Side-chain replacements in an antibody against a LuxR-type domain

An aspartate sits midway along the main helix of this site, a negative charge flanked by small polar side chains and an arginine. It belongs to our target, an HTH luxR-type domain-containing protein from Rhizobiaceae.

Target sequence: MSSENDLSPLPALTEIEKRCLELAANGRTPADIVLETDIAMTRVTDAICSAIEKLGARNITGAITRAARLRLI

Starting antibody Fv, chains VH and VL: VH: QVQLVQSGAEVKKPGASVKVSCKASGYTLTDDYMHWVRQAPGQGLEWMGRILVSAGITKYAPRLQDRVTMTRDTSTSTVYMELSSLRSEDTAVYYCARDSHSEDFYWGQGTTVTVSS VL: DVVMTQSPLSLPVTLGQPASISCKSSQSSTNLWIIIFVNWFQQRPGQSPRRLIYWISNRDSGVPDRFSGSGSGTDFTLKISRVEAEDVGVYYCMQMKGMTYTFGQGTRLEIK

Predicted complex (target, then binder):
Amino acid sequence: MSSENDLSPLPALTEIEKRCLELAANGRTPADIVLETDIAMTRVTDAICSAIEKLGARNITGAITRAARLRLI
Amino acid sequence: QVQLVQSGAEVKKPGASVKVSCKASGYTLTDDYMHWVRQAPGQGLEWMGRILVSAGITKYAPRLQDRVTMTRDTSTSTVYMELSSLRSEDTAVYYCARDSHSEDFYWGQGTTVTVSS
Amino acid sequence: DVVMTQSPLSLPVTLGQPASISCKSSQSSTNLWIIIFVNWFQQRPGQSPRRLIYWISNRDSGVPDRFSGSGSGTDFTLKISRVEAEDVGVYYCMQMKGMTYTFGQGTRLEIK
């Protein structure tokens, strides 16, 4: 069976991914997130990209919305 | 230390498929992305796609998306790239490359795939 | 589609002299969340590529300080302040935009 519809659970978000989404949901830019954490910009942007993919969203706004609906943030 | 060790060279006929493996060895498997990049003889680097290793989520270059499949086996720390319906222009060195969400970007040693009639 | 255009494609340099490689993206972004990175890779003869510069200007671990990156908007530059014999090879810029990567054509650096 070759199906793109995987019945497994939603991929888990890492702690960095959750933290970045929470800050973004509260209006933080990537630069703000770097300043407020000890996370390098490259890791922040990688975490945002990864979170968007894990949530099946098109963009950061969609990722925030889905994460909030699923109570991940 | 992190090493990416790829499977050996392959010789294929047009119309066949090839599956190249890339095994990560080293300290920890914490990377979220493994990329595949190929280089035809005398040519530049062409990005083929990548897999988010932790989740198995893929994205492929539009030119190749109908023919490429990337998978992983986390129990063996191995990712795979399969290219189907091979043509002579697919002759290249195929590299895996690790993106660890941070400072390091490692390359495998390359796998030569030759497609000849 | 994004296109990354490098110039020059061939760069003969006298040992000890500076070298400069330009890379231009066909796209720019004003969206703070669609972040465009430009990385630089070196491929020495017979070897796999290696990253030199990430996020426009950050040197990777173990990269000599004679290598520097700069740029903004659509224009990016790799500089070598004093070329050494070990710098012979092909240099690629790569743009990362979201979930896709695009390489430039490469610049062959040689000692003349």
């Amino acid at each position: 069976m070759s199906s793109e519809n995987d019945l497994s659970p939603l991929p888990a978000l890492t702690e960095i991914e959750k933290r970045c989404l929470e800050l973004a949901a509260n209006g933080r830019t990537p630069a703000d997130i770097v300043l407020e954490t000890d996370i390098a910009m490259t890791r922040v942007t990688d975490a945002i990209c990864s979170a968007i993919e894990k949530l099946g969203a098109r963009n950061i706004t969609g990722a925030i919305t889905r994460a909030a609906r699923l109570r991940l943030i | 230390q992190v090493q990416l060790v790829q499977s050996g060279a392959e010789v294929k006929k047009p119309g066949a498929s090839v599956k190249v493996s890339c095994k990560a060895s080293g300290y920890t498997l914490t990377d979220d992305y493994m990329h595949w990049v190929r280089q035809a003889p005398g040519q530049g680097l062409e990005w083929m796609g990548r897999i988010l290793v932790s989740a198995g989520i893929t994205k492929y270059a539009p030119r190749l998306q109908d023919r490429v499949t990337m998978t992983r086996d986390t129990s063996t720390s191995t990712v795979y790239m399969e290219l189907s319906s091979l043509r002579s222009e697919d002759t290249a060195v195929y590299y895996c490359a690790r993106d660890s969400h941070s400072e390091d970007f490692y390359w495998g040693q390359g796998t030569t795939v030759t497609v000849s009639s | 589609d994004v296109v990354m255009t490098q110039s020059p494609l061939s760069l003969p340099v006298t040992l000890g002299q500076p070298a400069s490689i330009s890379c231009k993206s066909s796209q720019s972004s004003t969206n703070l969340w669609i972040i465009i990175f430009v990385n630089w890779f070196q491929q020495r003869p017979g070897q796999s590529p290696r990253r030199l510069i990430y996020w426009i200007s950050n040197r990777d671990s173990g990269v000599p300080d004679r290598f520097s990156g700069s740029g903004s908007g659509t224009d990016f530059t790799l500089k070598i302040s004093r070329v050494e014999a070990e710098d012979v090879g092909v240099y690629y810029c790569m743009q990362m935009k979201g979930m896709t990567y695009t390489f430039g054509q490469g610049t062959r650096l040689e000692i003349k």

All structures and outcomes here come from computer prediction, with nothing measured at the bench. Numbering runs sequentially along each chain and follows no antibody scheme. Binder residues are marked VH or VL, and unmarked residues are the target's.

At the start, VH Arg50 forms a salt bridge with Glu53, VH Tyr33 hydrogen-bonds to Glu53 and the Ser50 backbone, and VH His101 rests against that central aspartate, Asp46. VL Trp33 nestles among Ala24, Arg28, Thr29, Pro30, Ile33, Ile48 and Ile60. We begin with this design as the current lead.

1. Q: If we put asparagine in place of VH Asp31, should we expect the binder to improve? A: No, expect no meaningful change. This CDR-H1 aspartate has no settled partner, and the neutral amide only grazes Thr14, Glu17 and Lys54, so there seems little to gain or lose. VL Phe37 slips off Thr42. The current lead stays.

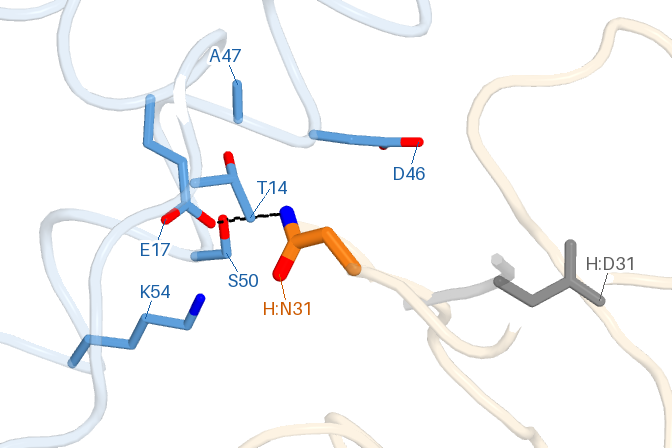
Asparagine (orange) in place of VH Asp31 (gray), with target residues including Thr14, Glu17 and Lys54 in blue. Each close-up shows one of several predicted models, with close polar atoms joined by dashes; the description keeps to bonds found in a majority of the models.

2. Q: With lysine in place of VH Arg50 and tyrosine in place of VH Ile57, does the design bind less or more avidly than the current lead? A: Less avidly, by prediction. Both original CDR-H2 residues meet Glu53, the arginine through charge and the isoleucine through packing. The variant cannot be placed reliably, so its contacts are unknown. Lysine's shorter reach or tyrosine's bulk could be responsible, and neither is kept.

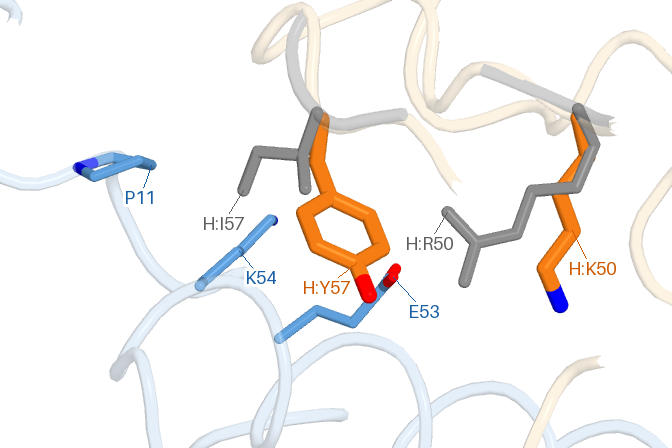
Lysine in place of VH Arg50 and tyrosine in place of VH Ile57, near Pro11, Glu53 and Lys54.

3. Q: Suppose the current lead acquires glycine in place of VH Tyr33 and arginine in place of VL Ile35. Which way does binding move? A: Downward, the prediction says, and we drop both. Glycine has nothing to replace the tyrosine's hold on Ser50 and Glu53, while arginine brings charge to a CDR-L1 position that lies against Pro30 and Thr45. Either might hurt, but no dependable arrangement emerges to inspect.

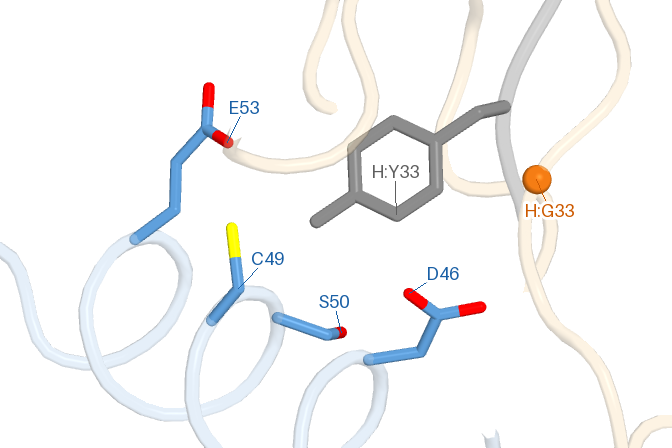
Glycine in place of VH Tyr33, with Asp46, Cys49, Ser50 and Glu53.

4. Q: Would you expect asparagine in place of VH Ser102 to loosen the binder's hold? A: No, the predicted hold is about the same. The CDR-H3 serine brushes Thr42 and Arg43, and asparagine adds only a faint touch on Ala40, which suggests a peripheral exchange of polar groups. Elsewhere, VL Phe37 meets Met41, VH Asp31 nears the like-charged Glu17, and VH Tyr33 loses its bond to the Ser50 backbone. We keep serine.

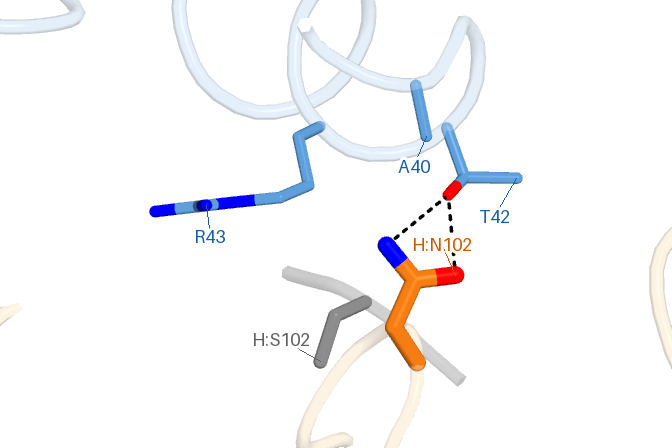
Asparagine in place of VH Ser102, beside Ala40, Thr42 and Arg43.

5. Q: With tyrosine in place of both VH Arg50 and VH His101, and phenylalanine in place of VL Trp33, does the design hold on as well as before? A: No, it is predicted to hold less well, and we set it aside. Tyrosine cannot form the salt bridge to Glu53 and is bulkier than histidine beside Asp46, while phenylalanine may underfill the tryptophan's pocket. The new binding geometry is uncertain, and we cannot divide the blame.

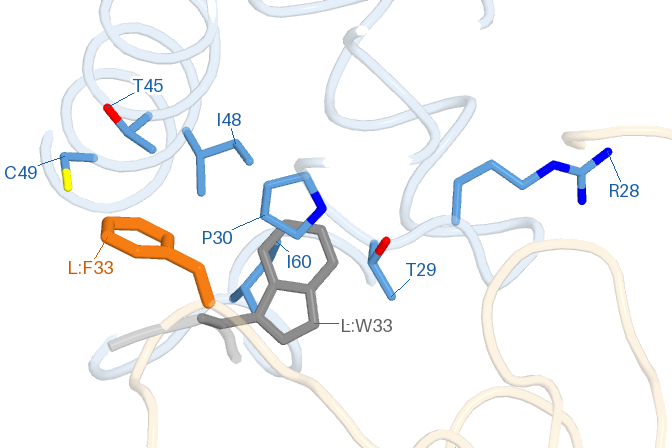
Phenylalanine in place of VL Trp33, among target residues including Pro30, Ile48 and Ile60.

6. Q: Does proline in place of VL Ile35 compromise recognition? A: No, predicted recognition improves, and this becomes the current lead. Isoleucine touches Pro30 and Thr45, whereas proline keeps only Thr45. VH Tyr33 also loses its bond to the Ser50 backbone, and VL Phe37 leaves Thr42. The contacts therefore do not explain the gain. Proline restricts the backbone, so perhaps it steadies CDR-L1 in a useful shape.

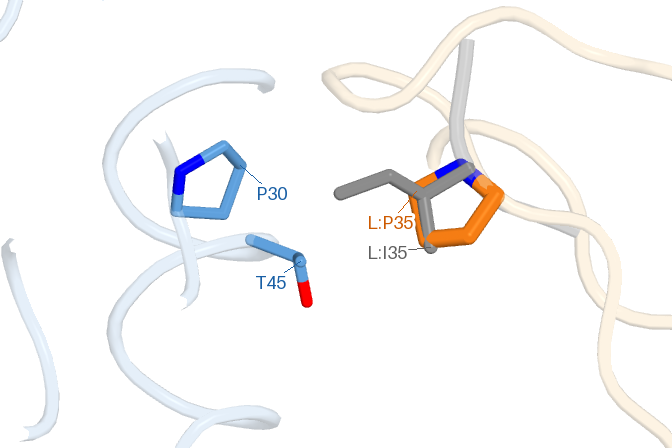
Proline in place of VL Ile35, next to Pro30 and Thr45.

7. Q: Should we expect improvement from lysine in place of VH Arg50 together with arginine in place of VH Ile57? A: No, expect a large decline. In the current lead, VH Arg50 pairs with Glu53 and VH Ile57 leans on Glu53 and Lys54. Lysine may pair less well, or the added charge may repel Lys54, though we have no trustworthy structure to check. Both replacements are dropped.

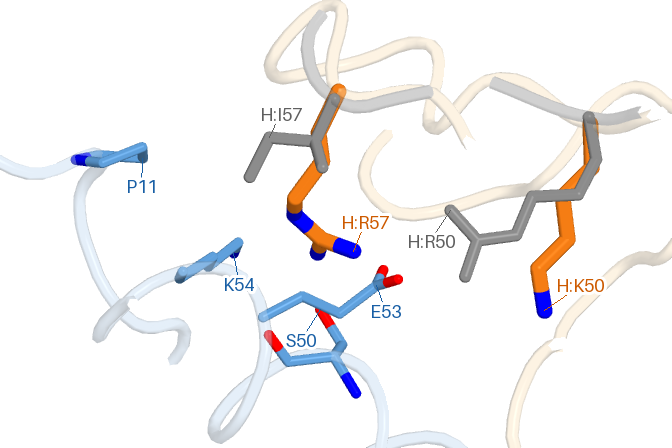
Lysine in place of VH Arg50 and arginine in place of VH Ile57, near Pro11, Ser50, Glu53 and Lys54.

8. Q: Take phenylalanine in place of VH Leu52 and tryptophan in place of VL Tyr54. Is binding less or more avid? A: Far less avid, as computed, so the current lead stands. The CDR-H2 leucine fits against Lys54, and the framework tyrosine just skims Thr42. Both replacements add bulk, making crowding plausible, but the variant's placement is too uncertain to confirm it.

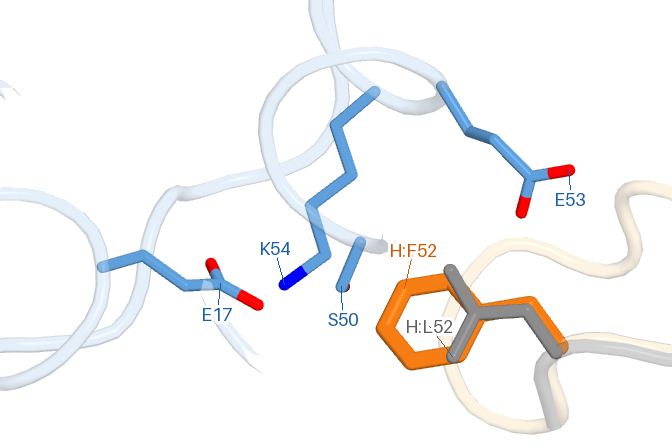
Phenylalanine in place of VH Leu52, with Glu17, Ser50, Glu53 and Lys54.

9. Q: If the current lead acquires glutamate in place of VH Ser102 and proline in place of VL Leu32, where does binding go? A: Upward, by prediction, and both are carried forward. The serine has no stable contact in the current lead, whereas the longer glutamate reaches Thr42 with a hydrogen bond. Proline meets Pro30 just as leucine does, and VL Trp55 loses touch with Thr45. The new bond may help, but its effect is not isolated.

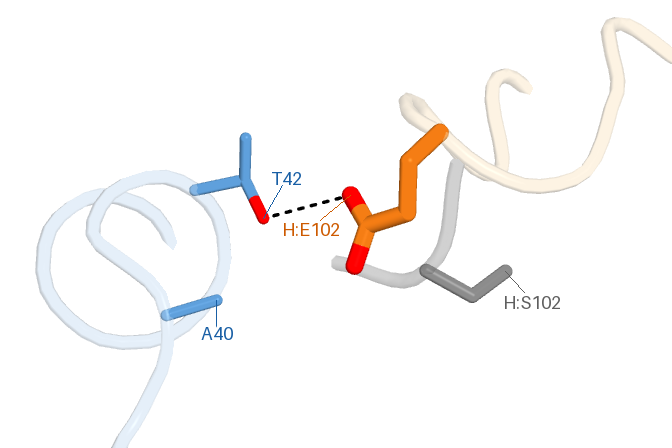
Glutamate in place of VH Ser102, beside Ala40 and Thr42.

10. Q: Would asparagine in place of VH Asp31, leucine in place of VL Pro32 and tyrosine in place of VL Phe37 loosen the hold? A: No, the modelled hold tightens, and all three enter the current lead. By now VH Asp31 touches Thr14 and forms a salt bridge with Lys54, but lies near the negative Glu17. Asparagine trades all this for a hydrogen bond to Asp46, and VH Tyr33 regains the Ser50 backbone. Leucine keeps the Pro30 contact, and neither ring at VL position 37 engages steadily. Before crediting asparagine, recall that alone it makes little difference in design 1, so the background or its companions may matter.

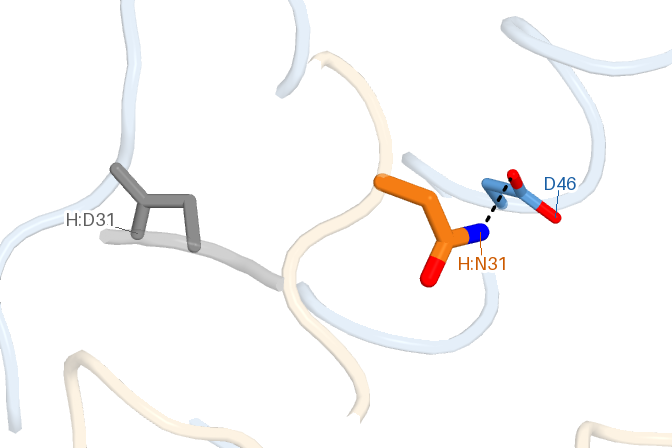
Asparagine in place of VH Asp31, shown with Asp46.

11. Q: With tyrosine in place of VH Asn31 and histidine in place of VL Pro35, does the design still hold on as well? A: No, its predicted grip weakens, and neither is kept. Tyrosine gives up the hydrogen bond to Asp46 and lies against Arg43. Histidine retains the Thr45 contact but lacks proline's rigidity. The missing bond or a looser loop could account for the decline.

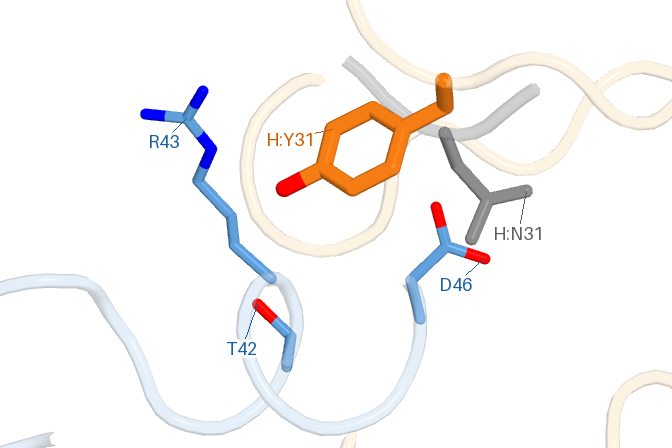
Tyrosine in place of VH Asn31, near Thr42, Arg43 and Asp46.

12. Q: Do serine in place of VH Asn31 and isoleucine in place of VL Leu32 compromise recognition? A: No, computed recognition improves, and both join the current lead. Serine preserves the bond to Asp46 with a smaller side chain, and isoleucine touches Thr29 as well as Pro30. VH Tyr33 settles against Asp46, while VH His101 gains a hydrogen bond to Thr42 and contact with Arg43. VH Glu102 loses its own bond to Thr42. Together, the replacements seem to let their neighbors fit the helix more closely.

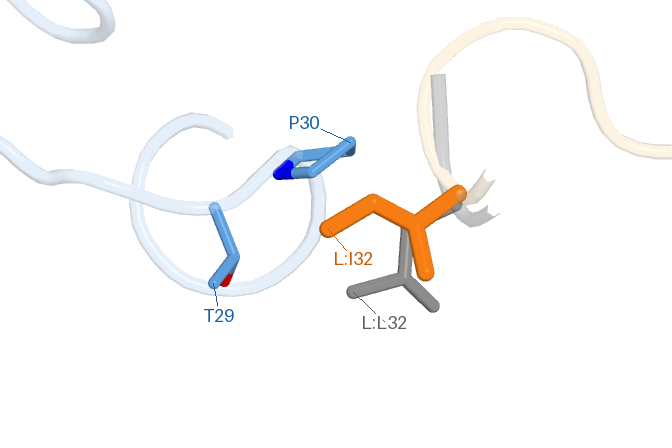
Isoleucine in place of VL Leu32, next to Thr29 and Pro30.

13. Q: If we introduce arginine in place of VH Ile57, phenylalanine in place of VH His101 and threonine in place of VH Glu102, should the binder improve? A: No, expect a steep decline. Phenylalanine cannot reproduce histidine's hydrogen bonds to Thr42 and Asp46, threonine removes a negative charge beside Arg43, and arginine replaces a compact hydrophobic neighbor of Glu53. Without a credible model of the complex, each remains a suspect, and none is kept.

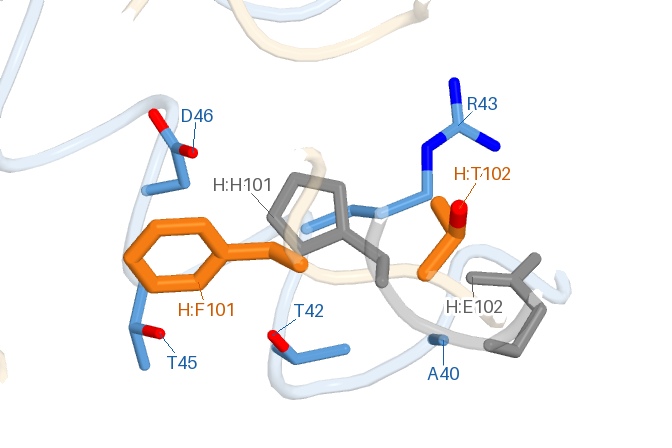
Phenylalanine in place of VH His101 and threonine in place of VH Glu102, with target residues including Thr42, Arg43 and Asp46.

14. Q: Can you tell whether asparagine in place of VH Leu52 makes the design bind less or more avidly? A: Less avidly, according to the prediction, so leucine stays. Leucine presses against Ser50 and Lys54. Asparagine instead hydrogen-bonds to Ser50, and nearby VH Ser54 gains a bond to Lys54. Polar groups must shed water to make such bonds, and here the return apparently falls short of the lost packing.

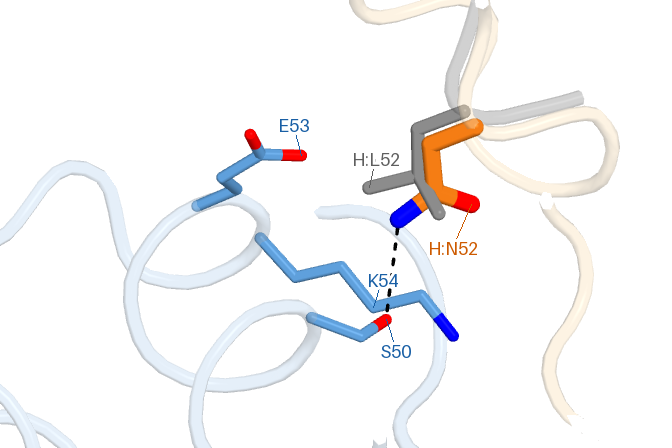
Asparagine in place of VH Leu52, beside Ser50, Glu53 and Lys54.

15. Q: Imagine glutamate in place of VH Leu29 and leucine in place of VL Pro35. Which way does binding move? A: Downward, as modelled, and the current lead stays. In CDR-H1, glutamate turns a glancing contact with Arg43 into a salt bridge. However, the new VL leucine meets Met41 instead of Thr45, and VH His101 loses its bond to Thr42. These shifts, or the loss of proline's stiffness, may outweigh the charge pair.

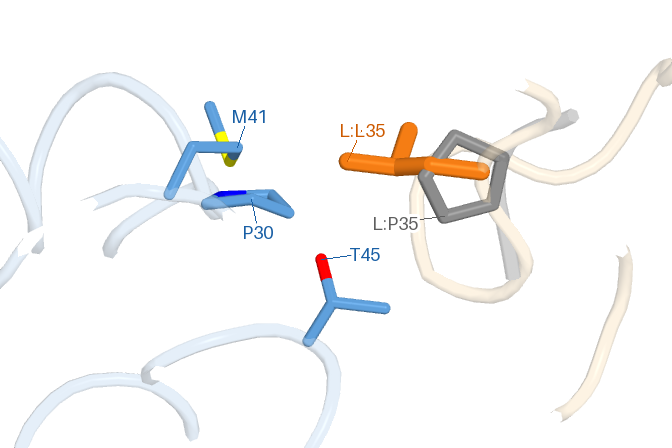
Leucine in place of VL Pro35, with Pro30, Met41 and Thr45.

16. Q: Would you expect asparagine in place of VH His101 to loosen the hold? A: Yes, the predicted hold loosens greatly, so histidine stays. Its ring lies against Thr42, Arg43 and Asp46, hydrogen-bonding to the threonine and the aspartate. Asparagine retains only the Arg43 contact, and VH Ser31 loses its bond to Asp46 too. This single replacement suggests that polarity is not enough without the ring's reach and shape.

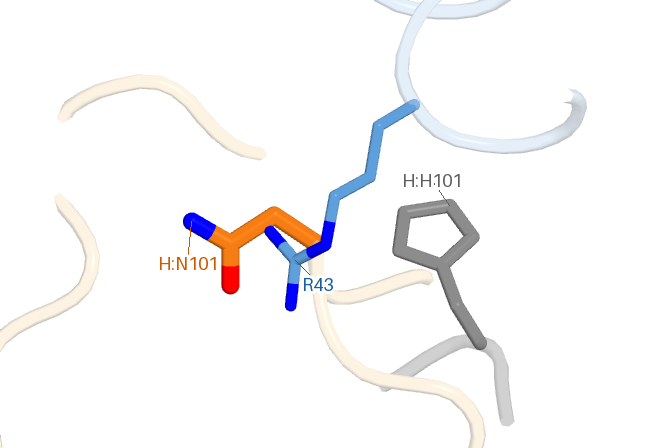
Asparagine in place of VH His101, shown with Arg43.

The best overall is design 12, predicted to bind far better than the start. It differs from the start by VH Ser31, VH Glu102, VL Ile32, VL Pro35 and VL Tyr37.

Its sequence: VH: QVQLVQSGAEVKKPGASVKVSCKASGYTLTSDYMHWVRQAPGQGLEWMGRILVSAGITKYAPRLQDRVTMTRDTSTSTVYMELSSLRSEDTAVYYCARDSHEEDFYWGQGTTVTVSS VL: DVVMTQSPLSLPVTLGQPASISCKSSQSSTNIWIPIYVNWFQQRPGQSPRRLIYWISNRDSGVPDRFSGSGSGTDFTLKISRVEAEDVGVYYCMQMKGMTYTFGQGTRLEIK

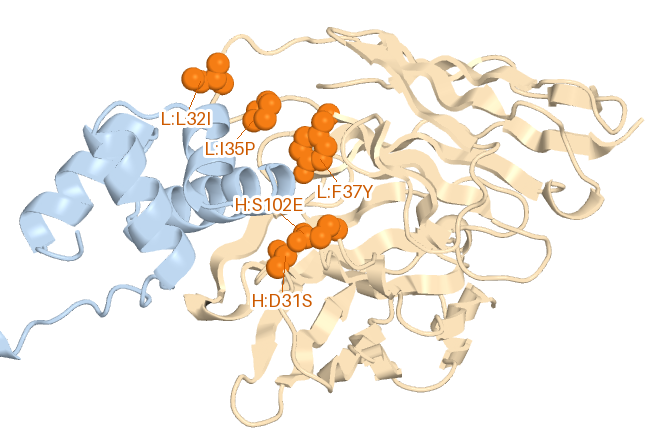
The whole final complex, with the target pale blue, the binder pale orange and the side chains that differ from the start as orange spheres.

So what does this target want? Around Asp46, the predictions favor histidine at VH 101 and a small, neutral hydrogen-bond donor at VH 31, with glutamate at VH 102 lying beside Arg43. Farther along the helix, they favor keeping VH Tyr33, VH Arg50 and VH Ile57 around Glu53, and an aliphatic VH Leu52 against Ser50 and Lys54. Toward Pro30, they favor VL Trp33 in its pocket, hydrophobic VL Ile32 alongside, and rigid VL Pro35 against Thr45. Single replacements support VH His101, VH Leu52 and VL Pro35, while the other preferences rest on combined changes.

The predictions disfavor asparagine at VH 52 or VH 101. They also disfavor the combinations that remove VH Tyr33, VH Arg50, VL Trp33 or VL Pro35, or that put larger side chains at VH 52, VH 57 or VH 101. An extra hydrogen bond or salt bridge is no assurance of better predicted binding when existing packing is lost along the way.